Side-chain swaps in a minibinder against flavin reductase

The target is a flavin reductase from Microbacteriaceae.

Target sequence: MTLETEAALTSTVLRSVFSCFPSGVVSLCALTRDESGTPAPHGMVASSFTSVSIDPPLVSVYIAEGSSTWAQLRQVERIGVSVLGAAHSVLGRQMSVRGVDRFAGIDWRTRPNGAIYLDGAAATFECSVEMELEVGDHTLAVLRIHDVDTDMSVEPLVFHQSKFKQLAGR

Starting binder: SNSPNAPSKAQLAELIGELDNSLAYEREKLRRLREEGAPRGEIEATANHVRQLEGIRAVAKRAYAQ

In silico complex, binder last:
Amino acid sequence: MTLETEAALTSTVLRSVFSCFPSGVVSLCALTRDESGTPAPHGMVASSFTSVSIDPPLVSVYIAEGSSTWAQLRQVERIGVSVLGAAHSVLGRQMSVRGVDRFAGIDWRTRPNGAIYLDGAAATFECSVEMELEVGDHTLAVLRIHDVDTDMSVEPLVFHQSKFKQLAGR
Amino acid sequence: SNSPNAPSKAQLAELIGELDNSLAYEREKLRRLREEGAPRGEIEATANHVRQLEGIRAVAKRAYAQ
Repeated sequence: MTLETEAALTSTVLRSVFSCFPSGVVSLCALTRDESGTPAPHGMVASSFTSVSIDPPLVSVYIAEGSSTWAQLRQVERIGVSVLGAAHSVLGRQMSVRGVDRFAGIDWRTRPNGAIYLDGAAATFECSVEMELEVGDHTLAVLRIHDVDTDMSVEPLVFHQSKFKQLAGR
Repeated sequence: SNSPNAPSKAQLAELIGELDNSLAYEREKLRRLREEGAPRGEIEATANHVRQLEGIRAVAKRAYAQ
């Protein structure tokens, strides 16, 4: 054996170790329509957002298998992606909770194509799903960018050690 | 798979090619940043981006081989 002992790779151990990587936080949001045609907002947050290509303009995100929100979002024409700002820590927690109105008390805007953006974001991307690849207990979603906007005055929200944090004032 | 967006082998080959182009650009950027003595945060962000792209490429290649 190349190791003196083999460590147990439990979900608790892995989540603890993964939490040591700091990341930004994005929301993925859109209006969907039920059978009656009534629009309803859906949204989730992710810390695995990555630029994939400039030409063509692609980004990616890892989505946990069984996400009911992703089941809604994967079918829409456009998903609004918002890079969360330092002021969004409460919203970030709310958007990750099951069984509640994730949009209660949140300022958001929508486009005619159904994309939803959160007010006060550092940047927004209007995206469509290009493809999905299975990766263990996750799906790698590759998204095509159609439009962007930025607010360079907004400091980012950081996810680290399973907590929302801010960059130091320096 | 229940995914409505599962890719074809042709789409995977295209993605792998696109990732190779992105990696070539980012690896060269990382080399230049290190040579120039750029701020440590910028070097680390670029290195992390390279690692993320390498991970995505590995996923695409495994899917292509299936």

Nothing here was measured: every structure and outcome is a computed prediction.

1. Binder Q11 grazes target E130 and M131, and L53 rests on target V52. Would Q11->F/L53->F bind more weakly or more strongly than the incumbent, the best design so far? Result: Much more weakly, the prediction says. The mutant has no reliable placement; either ring may be too bulky.

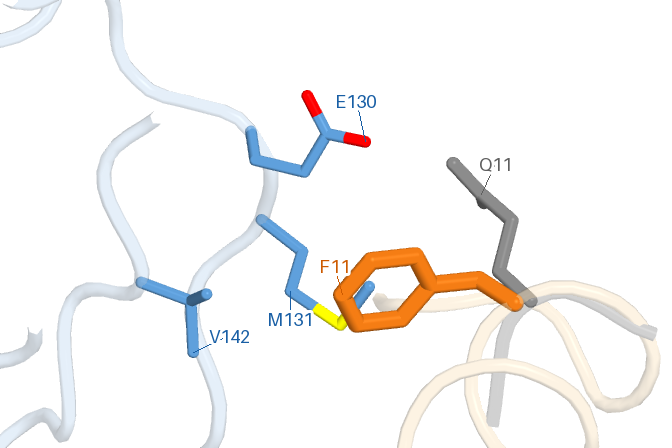
Q11->F overlaid on the earlier pose near target E130, M131 and V142, with the old side chain gray, the new one orange and target residues blue. These views use one predicted model apiece and draw its polar contacts as dashes; a bond that most other predictions lack is treated as absent in the text.

2. Binder L15 lies against target M131, and L53 against target V52. Would L15->Y/L53->V help or hurt? Result: Hurt, as modelled. The binding position becomes uncertain. Both leucines meet nonpolar side chains, and enlarging one while shortening the other may spoil the fit.

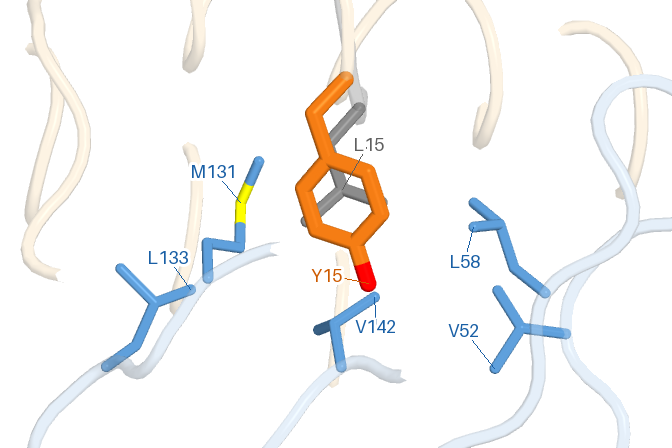
L15->Y with target V52, L58, M131, L133 and V142.

3. Binder V59, in the second helix, touches target L133, V135 and L140. Is complex formation favoured or disfavoured by V59->G? Result: Strongly disfavoured in the prediction, with no dependable pose. Glycine leaves nothing to cover this hydrophobic patch and may also loosen the helix.

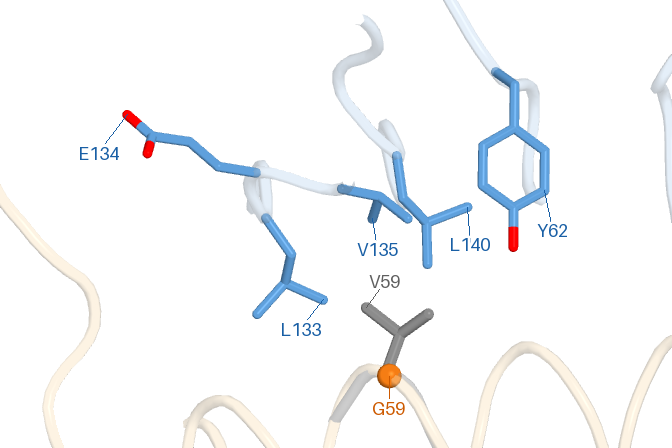
V59->G overlaid on the earlier pose near target Y62, L133, V135 and L140.

4. Binder P7 meets target M131 and L133, and E18 meets target P56. Where does P7->Y/E18->D stand against the incumbent? Result: Behind it in predicted binding, and without a settled pose. Losing proline's rigid ring may free the binder's N-terminal loop, though the swaps are not separated.

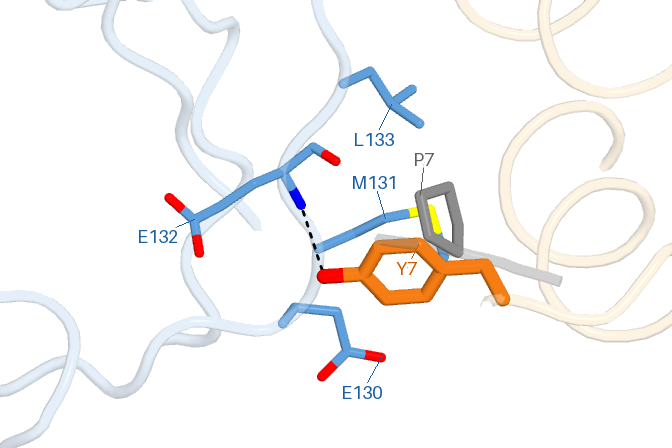
P7->Y with target E130, M131, E132 and L133.

5. Binder N5 touches target V129, M131 and E132, hydrogen-bonding to the last. G55 has no lasting contact, and I56 leans on target L140. Would N5->H/G55->I/I56->F bind more weakly or more strongly? Result: More weakly, by prediction. With three swaps and no trustworthy pose, the cause stays open.

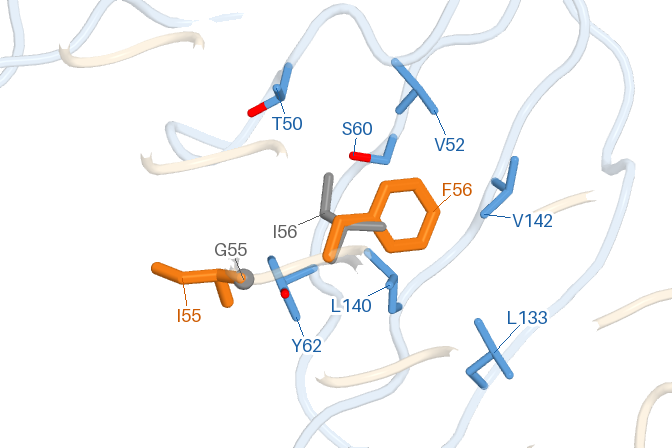
G55->I/I56->F overlaid on the earlier pose near target V52, Y62, L133 and L140.

6. Binder P7 touches target M131 and L133, Q11 brushes target E130 and M131, and L53 meets target V52. Would P7->F/Q11->Y/L53->Y help or hurt? Result: Hurt badly, in the model. No clear binding position emerges, perhaps because three aromatic rings crowd the interface.

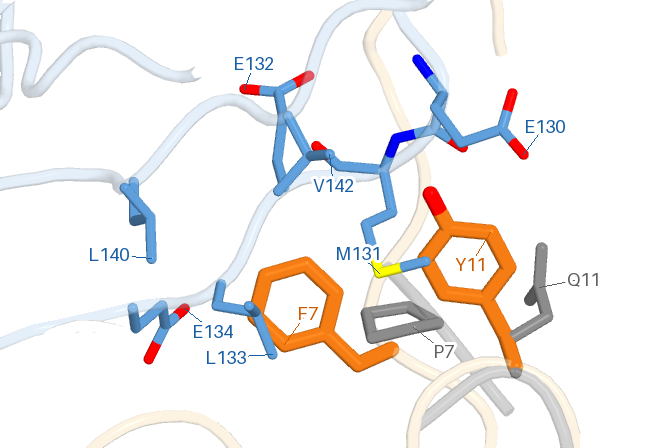
P7->F/Q11->Y overlaid on the earlier pose near target E130, M131 and L133.

7. Binder S3 and N5 both hydrogen-bond to target E132, and N5 also touches target V129 and M131. Is the complex favoured or disfavoured by S3->N/N5->F? Result: Favoured, as computed, and this mutant becomes the incumbent. N3 hydrogen-bonds to both target R74 and E132. F5 keeps the backbone-to-backbone bond with E132 and adds contact with R74, which binder P4 lets go. Together the swaps probably anchor the loop better.

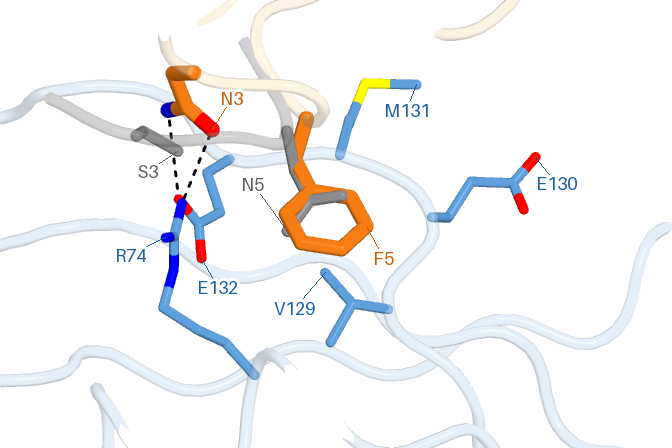
S3->N/N5->F with target R74, V129, M131 and E132.

8. Binder Q11 only skims target M131. Where does Q11->E stand against the incumbent? Result: Far behind in predicted binding, with no credible pose. So faint a contact does not explain the loss. One possibility is that the new negative charge is repelled by target E130 and E132.

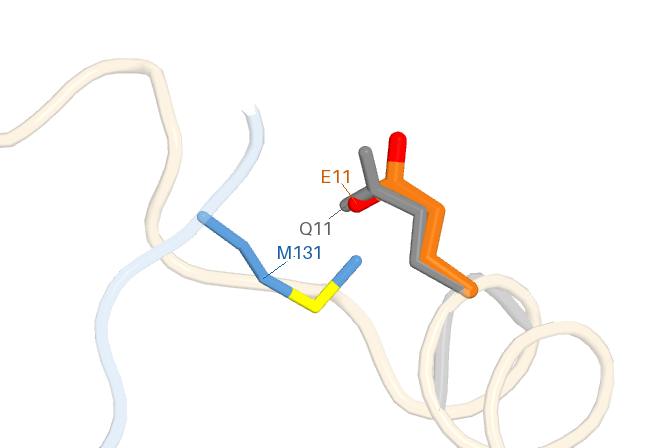
Q11->E overlaid on the earlier pose near target M131.

9. Binder F5 lies against target R74, V129, M131 and E132, and I56 against target L140. Would F5->Y/I56->V bind more weakly or more strongly? Result: Probably neither; the predictions are roughly equal, and the incumbent stays. Y5 adds a hydrogen bond to R74's backbone, and V56 still reaches L140. A gain and a loss may cancel, or neither swap may matter much.

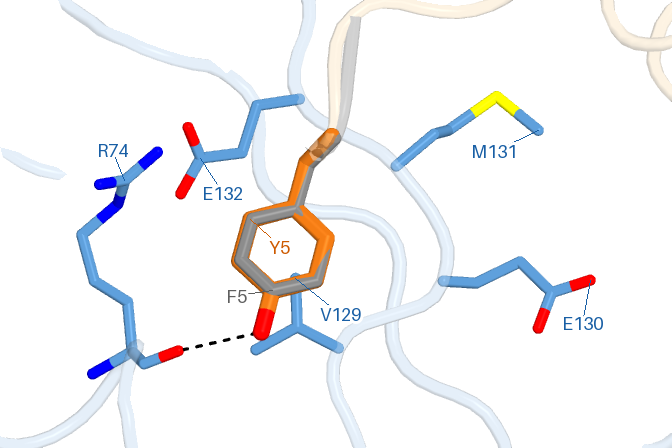
F5->Y with target R74, V129, M131 and E132.

10. Binder E18 touches target P56, and V59 covers target L133, V135 and L140. Would E18->D/V59->I help or hurt? Result: Help, the model says, and both swaps are kept. D18 still meets P56, while I59 also reaches target Y62. Fuller coverage of the hydrophobic patch is a plausible reason, although aspartate may contribute.

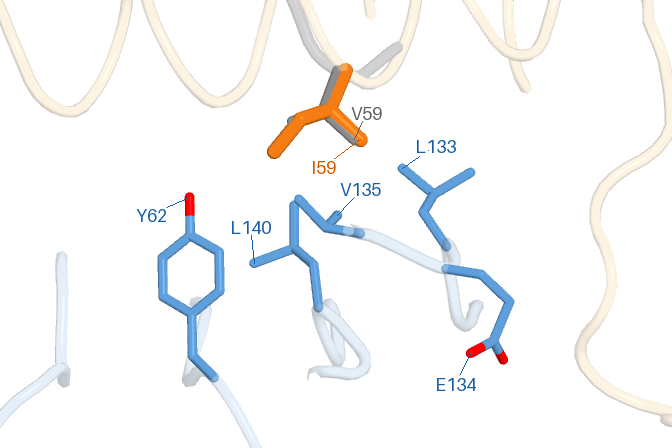
V59->I with target Y62, L133, V135 and L140.

11. Binder F5 contacts target R74, V129, M131 and E132, and S22 hydrogen-bonds to the backbone of target V52. Is the complex favoured or disfavoured by F5->H/S22->W? Result: Disfavoured, by prediction. H5 trades packing against R74 for a bond to its backbone. W22 spreads over target S51 to I54 but loses serine's bond. Binder N3 exchanges its R74 and E132 bonds for one to E132's backbone, while P4 and L12 gain contacts. The added packing apparently cannot offset what is lost.

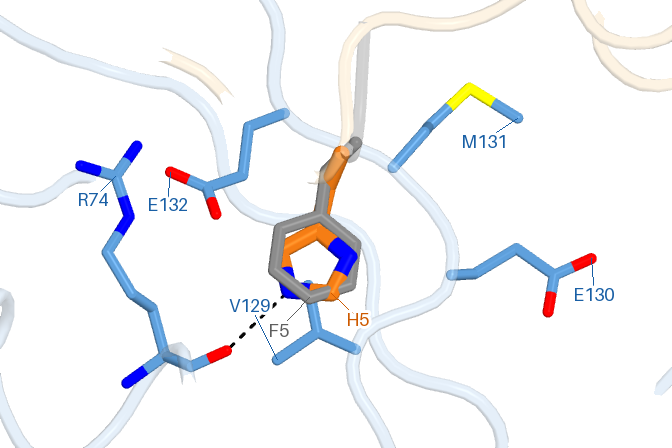
F5->H with target R74, V129, M131 and E132.

12. Binder A6, in the loop, lightly brushes target E132. Where does A6->R stand against the incumbent? Result: Ahead in predicted binding, so it takes over. R6 makes no firmer contact. Its positive charge may be drawn to the acidic target E132 and E134 from a distance.

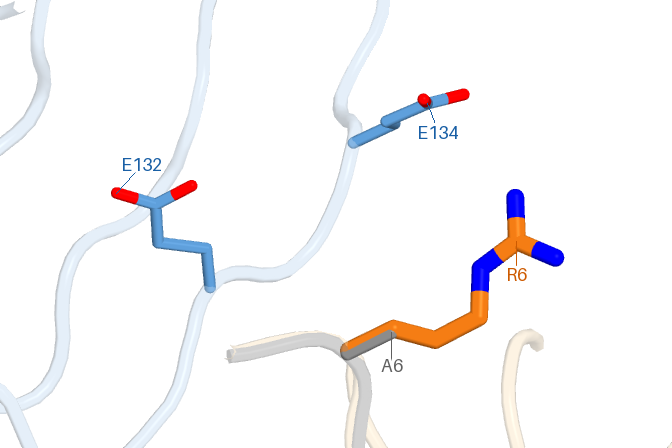
A6->R with target E132 and E134.

13. Binder F5 touches target R74, V129, M131 and E132, and I59 covers target Y62, L133, V135 and L140. Would F5->W/I59->E bind more weakly or more strongly? Result: Far more weakly, as modelled, with no convincing pose. A charge on the hydrophobic patch is probably costly, and tryptophan may also be too large.

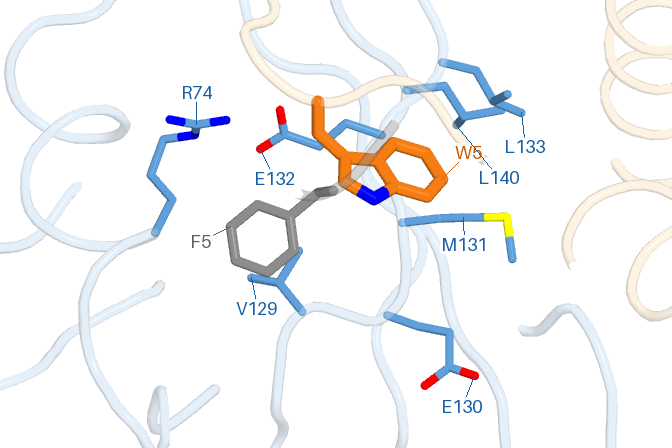
F5->W overlaid on the earlier pose near target R74, V129, M131 and E132.

14. Binder L19 sits against target V52, and N48 against target F21. Would L19->M/N48->V help or hurt? Result: Hurt, in the prediction. Both residues keep their partners, so the contacts do not explain the decline. Methionine's flexibility or valine's modest helix preference could play a part.

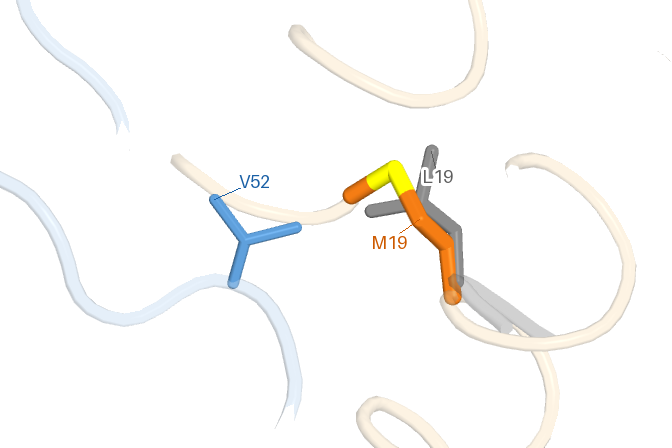
L19->M with target V52.

15. Binder R32 and G55, one in each helix, have no persistent target contact. Is the complex favoured or disfavoured by R32->Q/G55->Q? Result: Favoured, as computed, and both swaps carry forward. Neither glutamine gains a regular partner, so the contacts offer no reason. Replacing glycine may steady the second helix.

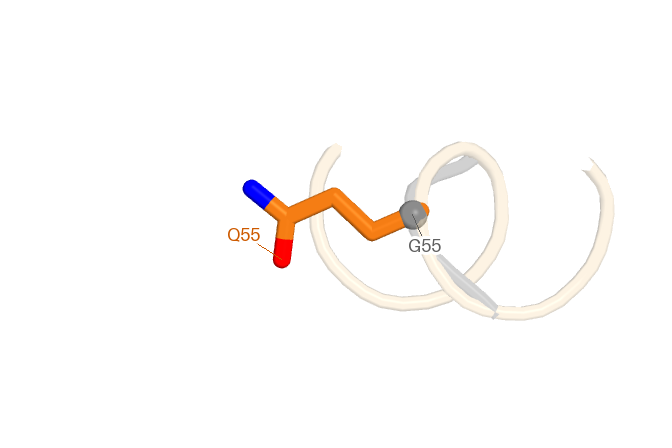
G55->Q, with no target residue near enough to draw.

16. Binder D18 touches target P56, and L53 touches target V52. Where does D18->P/L53->Y stand against the incumbent? Result: Far behind in predicted binding. Both contacts survive and Y53 hydrogen-bonds to target S51, but binder H49 loses its bond to that residue's backbone. Proline may distort the first helix, and tyrosine may displace H49.

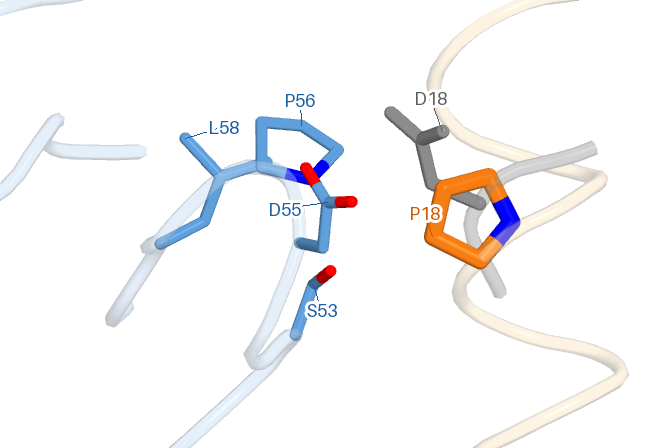
D18->P with target S53, D55, P56 and L58.

17. Binder N3 hydrogen-bonds to target R74 and E132, and F5 touches both, along with target V129 and M131. Would N3->Q/F5->M bind more weakly or more strongly? Result: Much more weakly, by prediction. Q3 loses both bonds. M5 stays bonded to E132 through its backbone but no longer packs against R74 or E132. Letting go of R74 at both positions probably loosens the loop.

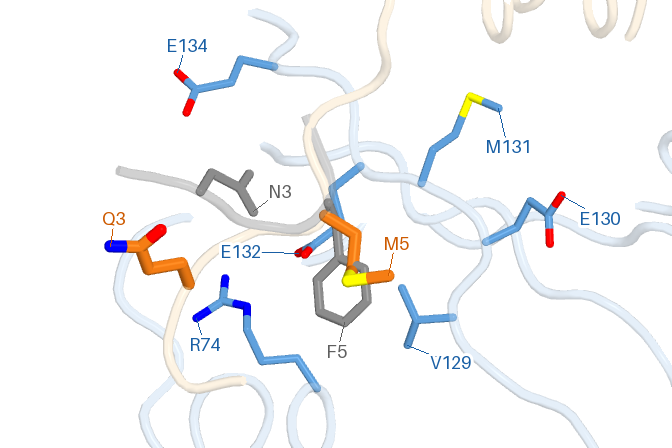
N3->Q/F5->M with target R74, V129, M131 and E132.

18. Binder F5 nestles against target R74, V129, M131 and E132. Would F5->L help or hurt? Result: Neither, really, in the model, and the incumbent stays. Leucine keeps the same partners and the backbone bond to E132, suggesting that suitable nonpolar bulk matters more here than an aromatic ring.

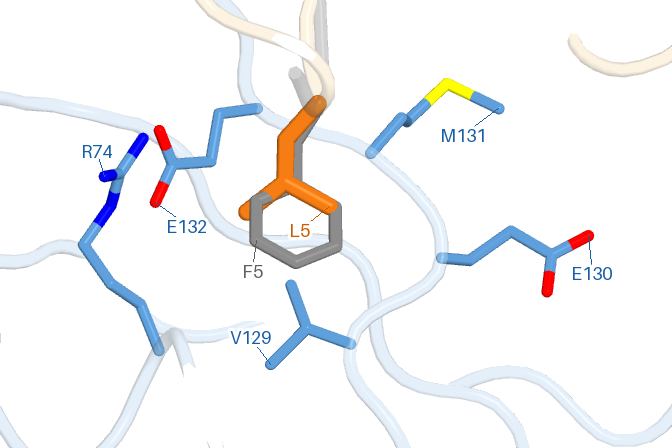
F5->L with target R74, V129, M131 and E132.

19. Binder F5 touches target R74, V129, M131 and E132, D18 meets target P56, and A45 has no regular partner. Is the complex favoured or disfavoured by F5->Y/D18->N/A45->R? Result: Favoured, as predicted, and all three are kept. Y5 adds a bond to R74's backbone, N18 stays on P56, R45 reaches target P22, and binder Y25 now meets target R15. The wider interface and less negative charge may both help. Tyrosine brought no net gain in mutant 9, so it cannot simply take the credit.

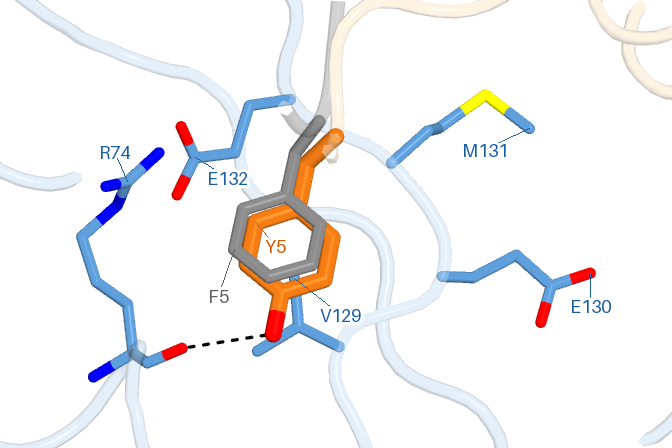
F5->Y with target R74, V129, M131 and E132.

Mutant 19 is the best design overall, with a confidently modelled interface and predicted binding far better than the start's. Its net changes are S3->N/N5->Y/A6->R/E18->N/R32->Q/A45->R/G55->Q/V59->I.

Final binder: SNNPYRPSKAQLAELIGNLDNSLAYEREKLRQLREEGAPRGEIERTANHVRQLEQIRAIAKRAYAQ

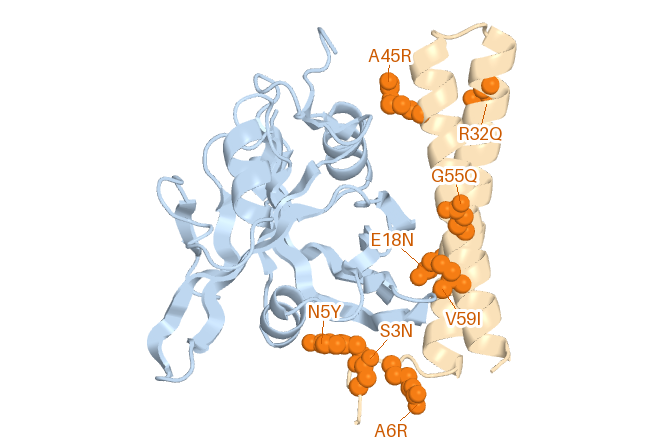
The final complex, with the target pale blue, the binder pale orange and side chains that differ from the start as orange spheres.

What does this target want from a binder? The predictions favour a loop fastened along the target's V129 to L133 strand. That means asparagine at binder position 3, bonding to target R74 and E132, and phenylalanine, leucine or tyrosine at 5, with its backbone paired to E132. Arginine at 6 helps, and P7 covers target M131 and L133.

On the helices, the predictions favour aliphatic side chains: binder L15 on target M131, L19 and L53 on V52, I56 on L140, and I59 across Y62, L133, V135 and L140. Around them, binder S22 and H49 bond to the target's backbone, while N18, Y25 and R45 meet target P56, R15 and P22.

The clearest things to avoid are glycine at binder position 59 and glutamate at 11, each predicted to be very damaging alone. Aromatic rings at 7, 11 or 53, glutamate at 59 and proline at 18 also look risky, though each appears only alongside other swaps.